The starting design is a nanobody that sits against a helix-turn-helix transcriptional regulator from Priestia, gripping it mainly through CDR2 and CDR3.

Target sequence: MMNKTKKLYSYKRNEKLIQARKGRELTQKQTAAIFGTSRQYICQIERGERRPGPEFAEKLAKFFAMSVQDLR

Starting nanobody: QVKLEESGGGLVQAGGSLRLSCAASERSSRILAMAWFRQAPGAEREFVAVIYWKVDFTYYADSVKGRFTISRDNAKVTVYLQMNNLKREDTAVYFCAVQLSPAYFDDPKKYDYWGQGTQVTVSS

Here is the predicted structure of the unmutated complex.
Amino acid sequence: MMNKTKKLYSYKRNEKLIQARKGRELTQKQTAAIFGTSRQYICQIERGERRPGPEFAEKLAKFFAMSVQDLR
Amino acid sequence: QVKLEESGGGLVQAGGSLRLSCAASERSSRILAMAWFRQAPGAEREFVAVIYWKVDFTYYADSVKGRFTISRDNAKVTVYLQMNNLKREDTAVYFCAVQLSPAYFDDPKKYDYWGQGTQVTVSS
């Protein structure tokens, strides 16, 4: 069973992803458009409220030159 | 298979301007981004600028920011590089490249198709 609490995800901001995006001067909206997803989904991933699935994590890792482990 | 053809290179005095063009032979619906890279003799290819096709985003290497402008013409499936205030260090072969899916846009290894290159030579 997946055990998800708001406390866990809202407390673990993904600072590496946030800085990778800002370092490329991308907004959350532009990033979402590049990947064909919503700004809200990018925001939730960055805030730690949602974890990207394996396939999307690989796409993010490839684009931002990050490890998949840093995104999951 | 996307064929890319660069044009507009040549010899120019320092402080001068050139405009490069790169036309793609395929439908723009497959293109995510187009970029310019350059390679000076004895150096590795370096990122110059990128423009995205379906989102309003451009990005420039620090060395060209404020002097170069990347733009596109959707109908012609063509990207342009307006190069102003050219310097000796801008001398290089300039390459156009296409990215079909999201990947690190600064990394030449992450581009799917490449043009043949066009020489830009800046004399003092």
């Amino acid at each position: 069973m997946m055990n998800k609490t708001k406390k866990l995800y809202s407390y673990k901001r993904n600072e590496k992803l946030i800085q990778a995006r800002k370092g490329r001067e991308l907004t959350q909206k532009q990033t979402a458009a590049i990947f064909g997803t919503s700004r809200q989904y990018i925001c939730q991933i960055e805030r730690g409220e949602r974890r990207p699935g394996p396939e999307f994590a690989e796409k993010l890792a490839k684009f931002f030159a990050m490890s998949v482990q840093d995104l999951r | 298979q996307v064929k890319l053809e660069e044009s507009g290179g040549g010899l120019v005095q320092a402080g001068g301007s050139l405009r490069l063009s790169c036309a793609a032979s395929e439908r723009s619906s497959r293109i995510l981004a187009m970029a310019w890279f350059r390679q000076a003799p004895g150096a590795e290819r370096e990122f110059v600028a990128v423009i995205y096709w379906k989102v309003d985003f451009t990005y420039y290497a620090d060395s060209v920011k404020g002097r170069f402008t990347i733009s596109r013409d959707n109908a012609k499936v063509t990207v342009y590089l307006q190069m102003n205030n050219l310097k000796r260090e801008d001398t290089a072969v300039y390459f156009c490249a296409v990215q079909l899916s999201p990947a690190y846009f600064d990394d030449p290894k992450k581009y799917d198709y490449w043009g043949q290159g066009t020489q830009v030579t800046v004399s003092s």

All structures and binding effects described here are computed, not measured. Residues are numbered sequentially along each chain, without an antibody numbering scheme.

In the binder's CDR2, Tyr52 and Val55 cover the target's helical Ile34, with Val55 also reaching Gln30 and Ala33. Asp56 makes a backbone hydrogen bond to Gln30, Phe57 lies against Leu26 and Gln30, and Tyr59 rests on Arg24 and Glu25. The framework's Lys65 forms a salt bridge with that same glutamate.

In CDR3, Pro102 meets the target's Ile34 and Phe35, Ala103 meets Lys62, and Phe105 lies against Arg24 and Phe63. Tyr104 leans on Arg24 and Ala65, hydrogen-bonds to Arg24, and pairs its backbone with that of Lys62. Each step alters the binder and is compared with the best design so far.

The first step puts arginine in place of Tyr59 in CDR2, and the variant is predicted to bind worse. The tyrosine lies across the target's Arg24 and Glu25, whereas the variant cannot be placed reliably. Arginine might have paired with the glutamate, but losing a flat ring and adding positive charge beside Arg24 may cost more.

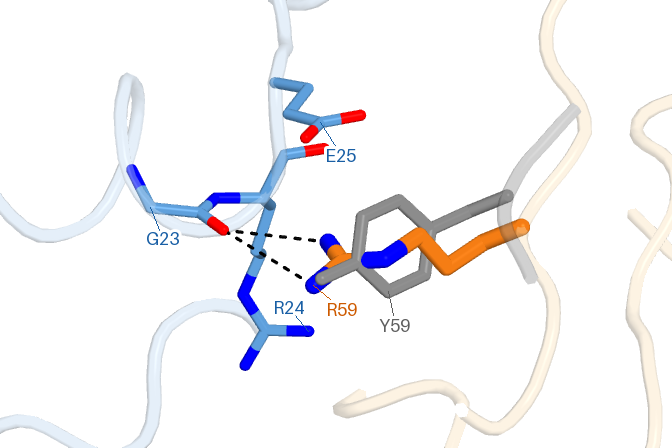
Arginine in place of Tyr59 near Gly23, Arg24 and Glu25, with the old side chain gray, the new one orange and the target's residues blue. The close-ups each come from a single predicted structure, whose polar contacts are dashed; the discussion ignores those that don't recur across predictions.

Asparagine in place of Tyr104 in CDR3 is predicted to bind far better. It keeps the hydrogen bond to the target's Arg24 and the backbone pairing with Lys62, while giving up the ring's packing against Arg24 and Ala65. A compact polar group apparently does the bonding without bulk that this spot accommodates poorly. Asn104 is carried forward.

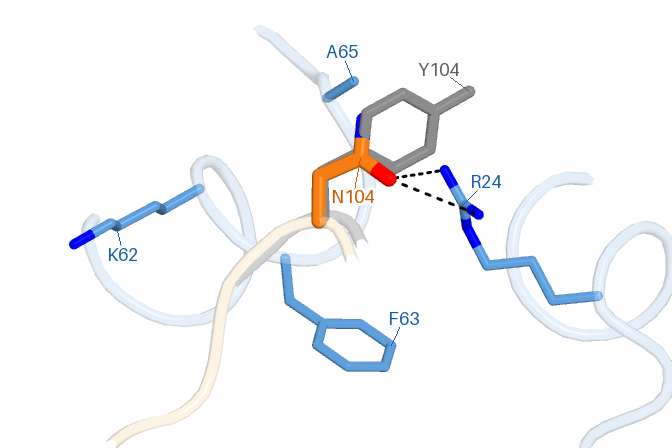
Asparagine in place of Tyr104, with the target's Arg24, Lys62, Phe63 and Ala65.

Next comes phenylalanine in place of Leu32 in CDR1, which is strongly disfavored by the calculation. The leucine only grazes the target's Ile34. The ring makes fuller contact, but the nanobody settles into a different orientation, suggesting that the original arrangement has little room for it. Leu32 stays.

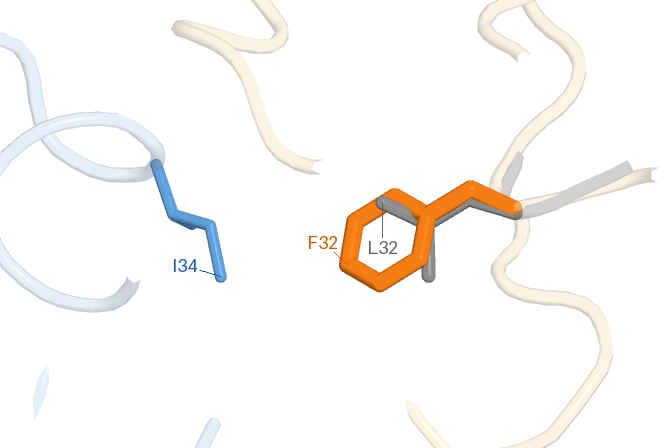
Phenylalanine in place of Leu32 beside the target's Ile34, with the old binder laid onto the new pose.

Leucine in place of Phe105 in CDR3 is predicted to destabilize the complex. The phenylalanine spans the target's Arg24 and Phe63. With leucine the binder docks differently, and the residue instead touches Phe35 and makes a backbone hydrogen bond with Ile34. Hydrophobicity alone seems insufficient here, perhaps because a ring better matches the flat faces of arginine and phenylalanine.

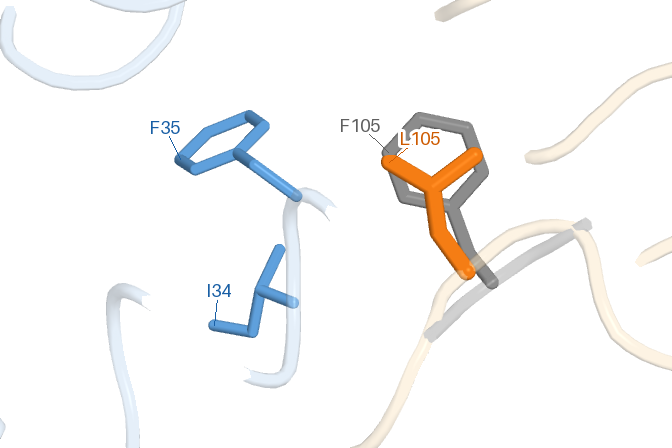
Leucine in place of Phe105 near the target's Ile34 and Phe35, with the old binder laid onto the new pose.

Glutamate in place of the same Phe105 is computed to be highly unfavorable. No dependable arrangement of the complex emerges. Although the target's Arg24 offers an opposite charge, a carboxylate is costly to strip of water and probably a poor neighbor for Phe63. The phenylalanine is retained.

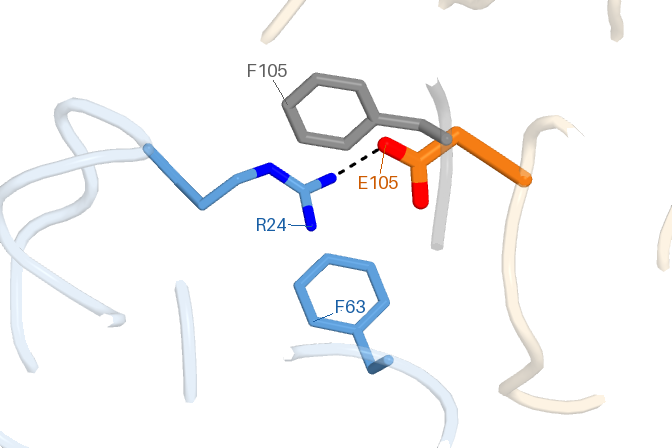
Glutamate in place of Phe105, with the target's Arg24 and Phe63.

With glutamine in place of Lys110 in CDR3, the design is predicted to bind better. The binder's lysine lies against the target's Lys62, bringing like charges together, while glutamine only brushes it. Relief of that repulsion is a plausible reason for a gain despite less contact. Gln110 joins Asn104 in the best design so far.

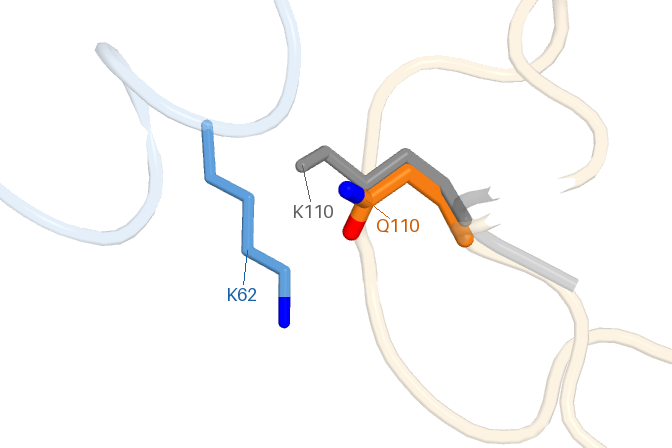
Glutamine in place of Lys110, next to the target's Lys62.

Phenylalanine in place of Leu32, now on this updated background, is predicted to bind far worse. The ring again presses on the target's Ile34, and the binder's Tyr52 gains contact with Phe63. However, Phe57 loses Gln30 and Phe105 loses Phe63. Extra bulk in CDR1 appears to unsettle both neighboring loops, and the substitution is dropped.

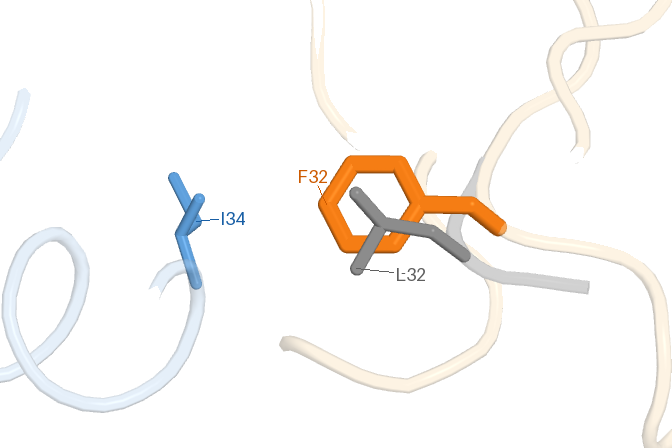
Phenylalanine in place of Leu32, with the target's Ile34.

Leucine in place of Pro102 in CDR3 leaves predicted binding about the same. Proline touches the target's Ile34 and Phe35, whereas leucine trades Ile34 for Phe63. The binder's Tyr59 also gains a hydrogen bond to the backbone of Gly23. Either nonpolar residue seems to suit this patch, and the best design so far is unchanged.

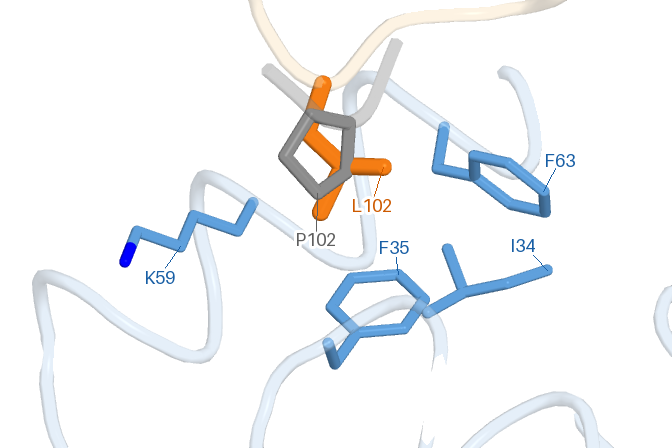
Leucine in place of Pro102, among the target's Ile34, Phe35, Lys59 and Phe63.

The next step combines leucine in place of Pro102 with leucine in place of Asp106, and the pair is predicted to stabilize the complex. Leu102 reaches the target's Phe35, Lys59 and Phe63, while Leu106 settles against Arg24, which the aspartate scarcely met. In the binder, Tyr59 bonds to the Gly23 backbone, Gln110 closes on Lys62, and Asn104 gains Phe63 but loses its backbone pairing with Lys62.

Since Leu102 alone makes no clear difference, the gain points to Leu106, at least in its company. Covering the arginine with nonpolar surface may be worth more than a distant opposite charge. Both leucines are carried forward.

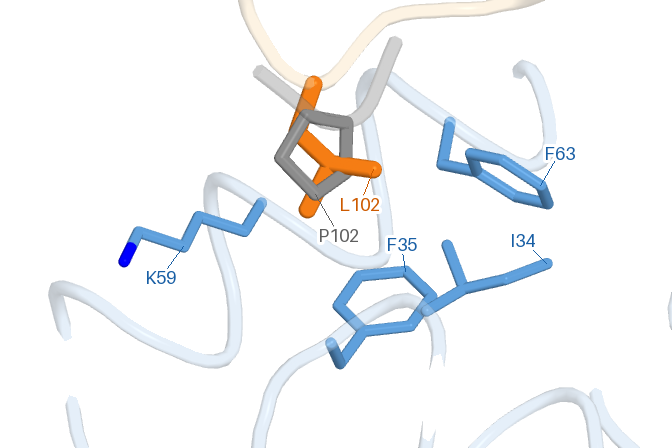
Leucine in place of Pro102 in the double variant, with the target's Ile34, Phe35, Lys59 and Phe63.

Leucine in place of Val55, together with glutamine in place of Tyr59, is strongly disfavored by the calculation. In the best design so far, the valine nestles against the target's Gln30, Ala33 and Ile34, and the tyrosine engages Gly23, Arg24 and Glu25. The variant has no trustworthy placement. Crowding against the helix or loss of the ring could be responsible, and this step cannot separate them.

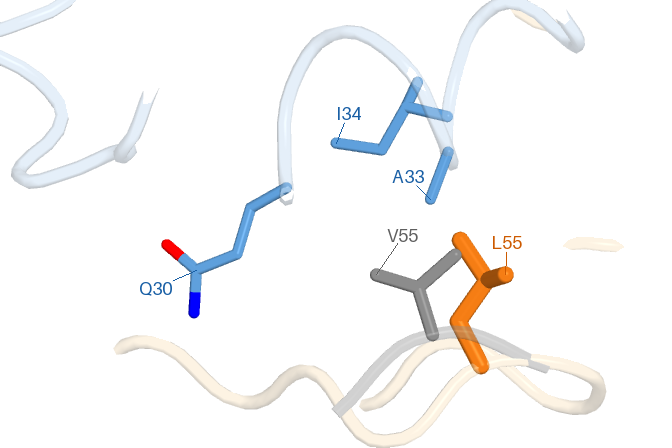
Leucine in place of Val55, with the target's Gln30, Ala33 and Ile34.

A variant with arginine in place of Tyr52 and isoleucine in place of Leu106 is predicted to bind far worse. The original residues cover the target's Ile34 and Arg24, respectively, but how the variant sits is too uncertain to describe. A charge beside Ile34 may be unwelcome, as may a side chain branched close to the CDR3 backbone. Neither substitution can be blamed alone, and neither is kept.

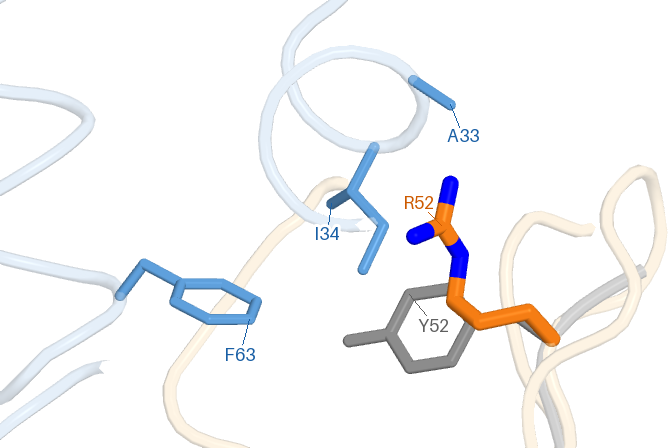
Arginine in place of Tyr52 near the target's Ala33, Ile34 and Phe63, with the variant laid onto the earlier design's pose.

Tryptophan in place of Phe57 in CDR2 is computed to be unfavorable. The larger ring keeps the target's Leu26 and Gln30 and adds Ile34. Elsewhere, the binder's Asp56 loses its backbone hydrogen bond to Gln30, Leu102 leaves Lys59, and Leu106 leaves Arg24. The local gain seems to come at the expense of the wider fit, so Phe57 stays.

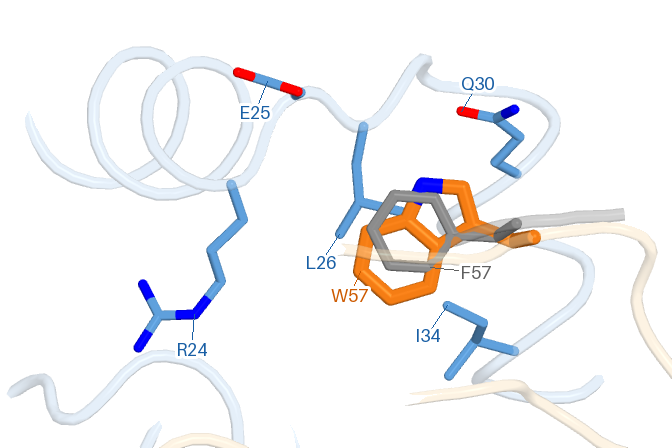
Tryptophan in place of Phe57, with the target's Arg24, Glu25, Leu26, Gln30 and Ile34.

Asparagine in place of Tyr52, paired with tyrosine in place of Phe57, is computed to be roughly neutral. Asn52 has only slight contact with the target's Ile34. Tyr57 keeps Leu26, gives up Gln30 and hydrogen-bonds to the backbone of Arg24.

In CDR3, Leu102 trades Lys59 for Ile34, Asn104 trades Phe63 for its former backbone pairing with Lys62, and Gln110 draws away from Lys62. Gains and losses may cancel. The pair is not adopted, but it suggests that a ring at position 52 is dispensable in this setting.

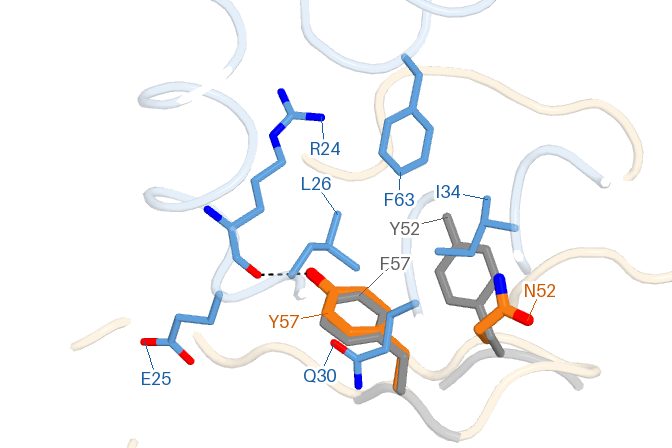
Tyrosine in place of Phe57 and asparagine in place of Tyr52, with the target's Arg24, Glu25, Leu26, Gln30, Ile34 and Phe63.

Tyrosine in place of Asn104, restoring the starting residue, is predicted to destabilize the complex greatly. The ring returns to the target's Arg24 and Ala65, without the asparagine's hydrogen bond to Arg24 or its contact with Phe63. The binder's Tyr52 gains Phe63 and Leu102 gains Ile34, but Leu106 and Gln110 lose their partners. The computed preference for the smaller residue thus holds on a second background.

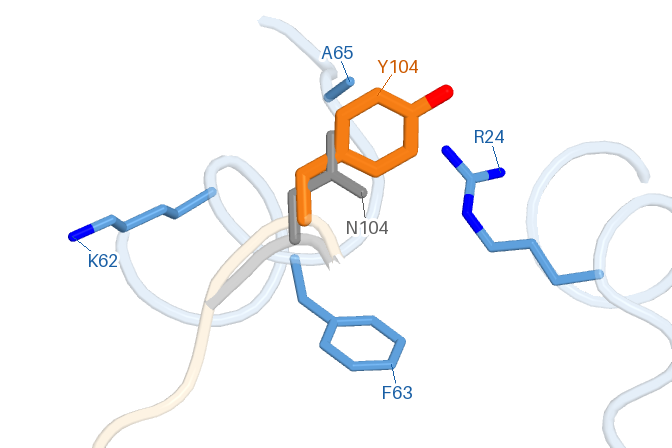
Tyrosine in place of Asn104, with the target's Arg24, Lys62, Phe63 and Ala65.

Tryptophan in place of Tyr59 and tyrosine in place of Phe105 together are predicted to bind far worse. The nanobody adopts another orientation, in which both positions abandon the target's Arg24. Trp59 lies against Glu58, Lys59 and Lys62, while Tyr105 touches Phe35 and pairs its backbone with that of Ile34. Staying aromatic is evidently not enough, though the share of each substitution is unknown.

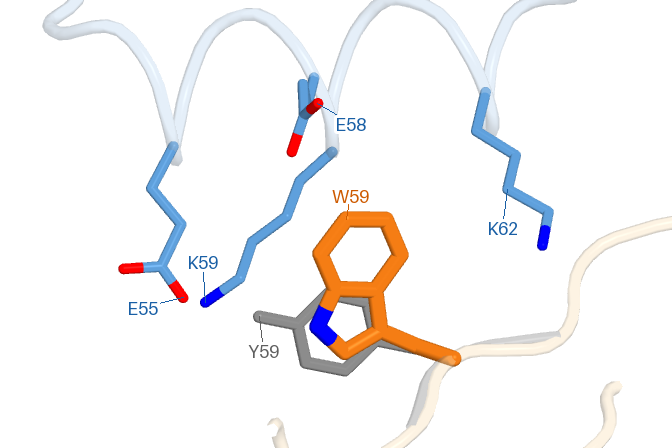
Tryptophan in place of Tyr59 near the target's Glu55, Glu58, Lys59 and Lys62, with the old binder laid onto the new pose.

With tryptophan in place of Asn104 and tyrosine in place of Phe105, the outcome is computed to be highly unfavorable. Trp104 lies against the target's Arg24 and Phe63 but lacks the hydrogen bond, and Tyr105 keeps only Phe63. The binder also loses the contacts of Val55 with Ile34, Tyr59 with Gly23, and Leu102 with Lys59. This fits a limit on bulk at position 104, although the added hydroxyl at 105 may contribute. Neither is kept.

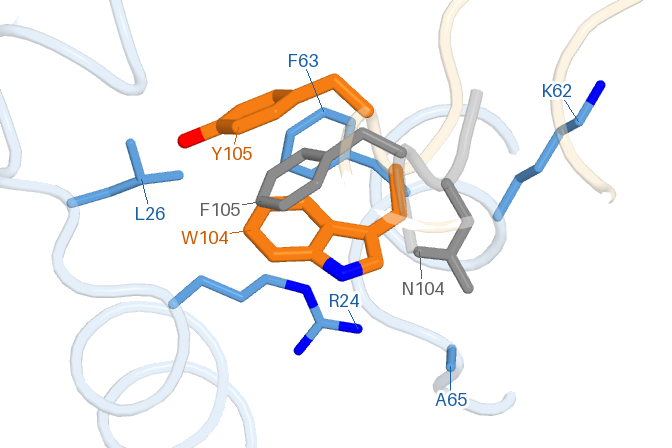
Tryptophan in place of Asn104 and tyrosine in place of Phe105, with the target's Arg24, Leu26, Lys62, Phe63 and Ala65.

Proline in place of Asp56 in CDR2 has little effect on predicted binding. The hydrogen bond to the target's Gln30 survives, and since it involves the backbone, the side chain probably matters little. Asp56 is retained.

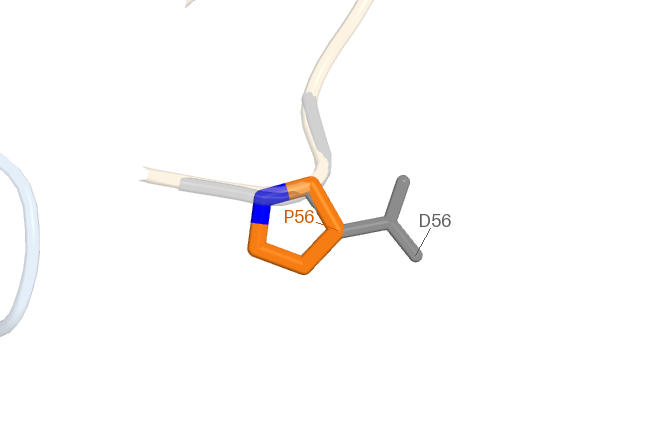
Proline in place of Asp56, with no target residue close enough to be drawn.

The best design overall carries Leu102, Asn104, Leu106 and Gln110, all in CDR3. It is predicted to bind far better than the start, and its interface is modelled with confidence.

Final nanobody: QVKLEESGGGLVQAGGSLRLSCAASERSSRILAMAWFRQAPGAEREFVAVIYWKVDFTYYADSVKGRFTISRDNAKVTVYLQMNNLKREDTAVYFCAVQLSLANFLDPKQYDYWGQGTQVTVSS

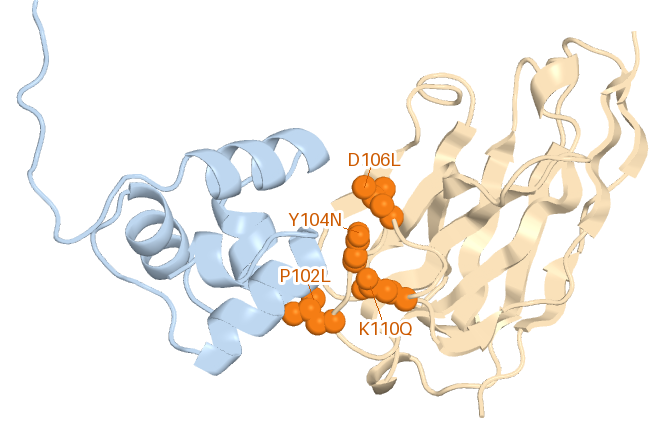
The whole final complex, with the target pale blue, the binder pale orange and the side chains that differ from the start as orange spheres.

For this target, the predictions favor a binder that surrounds Arg24. A small hydrogen-bonding asparagine at position 104 works alongside Tyr59, a nonpolar leucine at 106, and Phe105, which also covers the target's Phe63. Position 102 suits a nonpolar residue against Phe35, and position 110 does better with neutral glutamine than with lysine beside the target's Lys62.

Along the target's Leu26, Gln30 and Ile34, the favored design keeps compact Val55 and a single ring at position 57, while its framework Lys65 pairs with Glu25. Position 56 tolerates proline, and position 52 accepts asparagine when accompanied by Tyr57.

The calculations argue against phenylalanine at position 32, tryptophan at 57, large rings at 104, arginine at 59, and leucine or glutamate at 105. Larger side chains often add a local contact while losing others elsewhere, so the predictions favor residues that fit their spot and leave both CDR2 and CDR3 seated.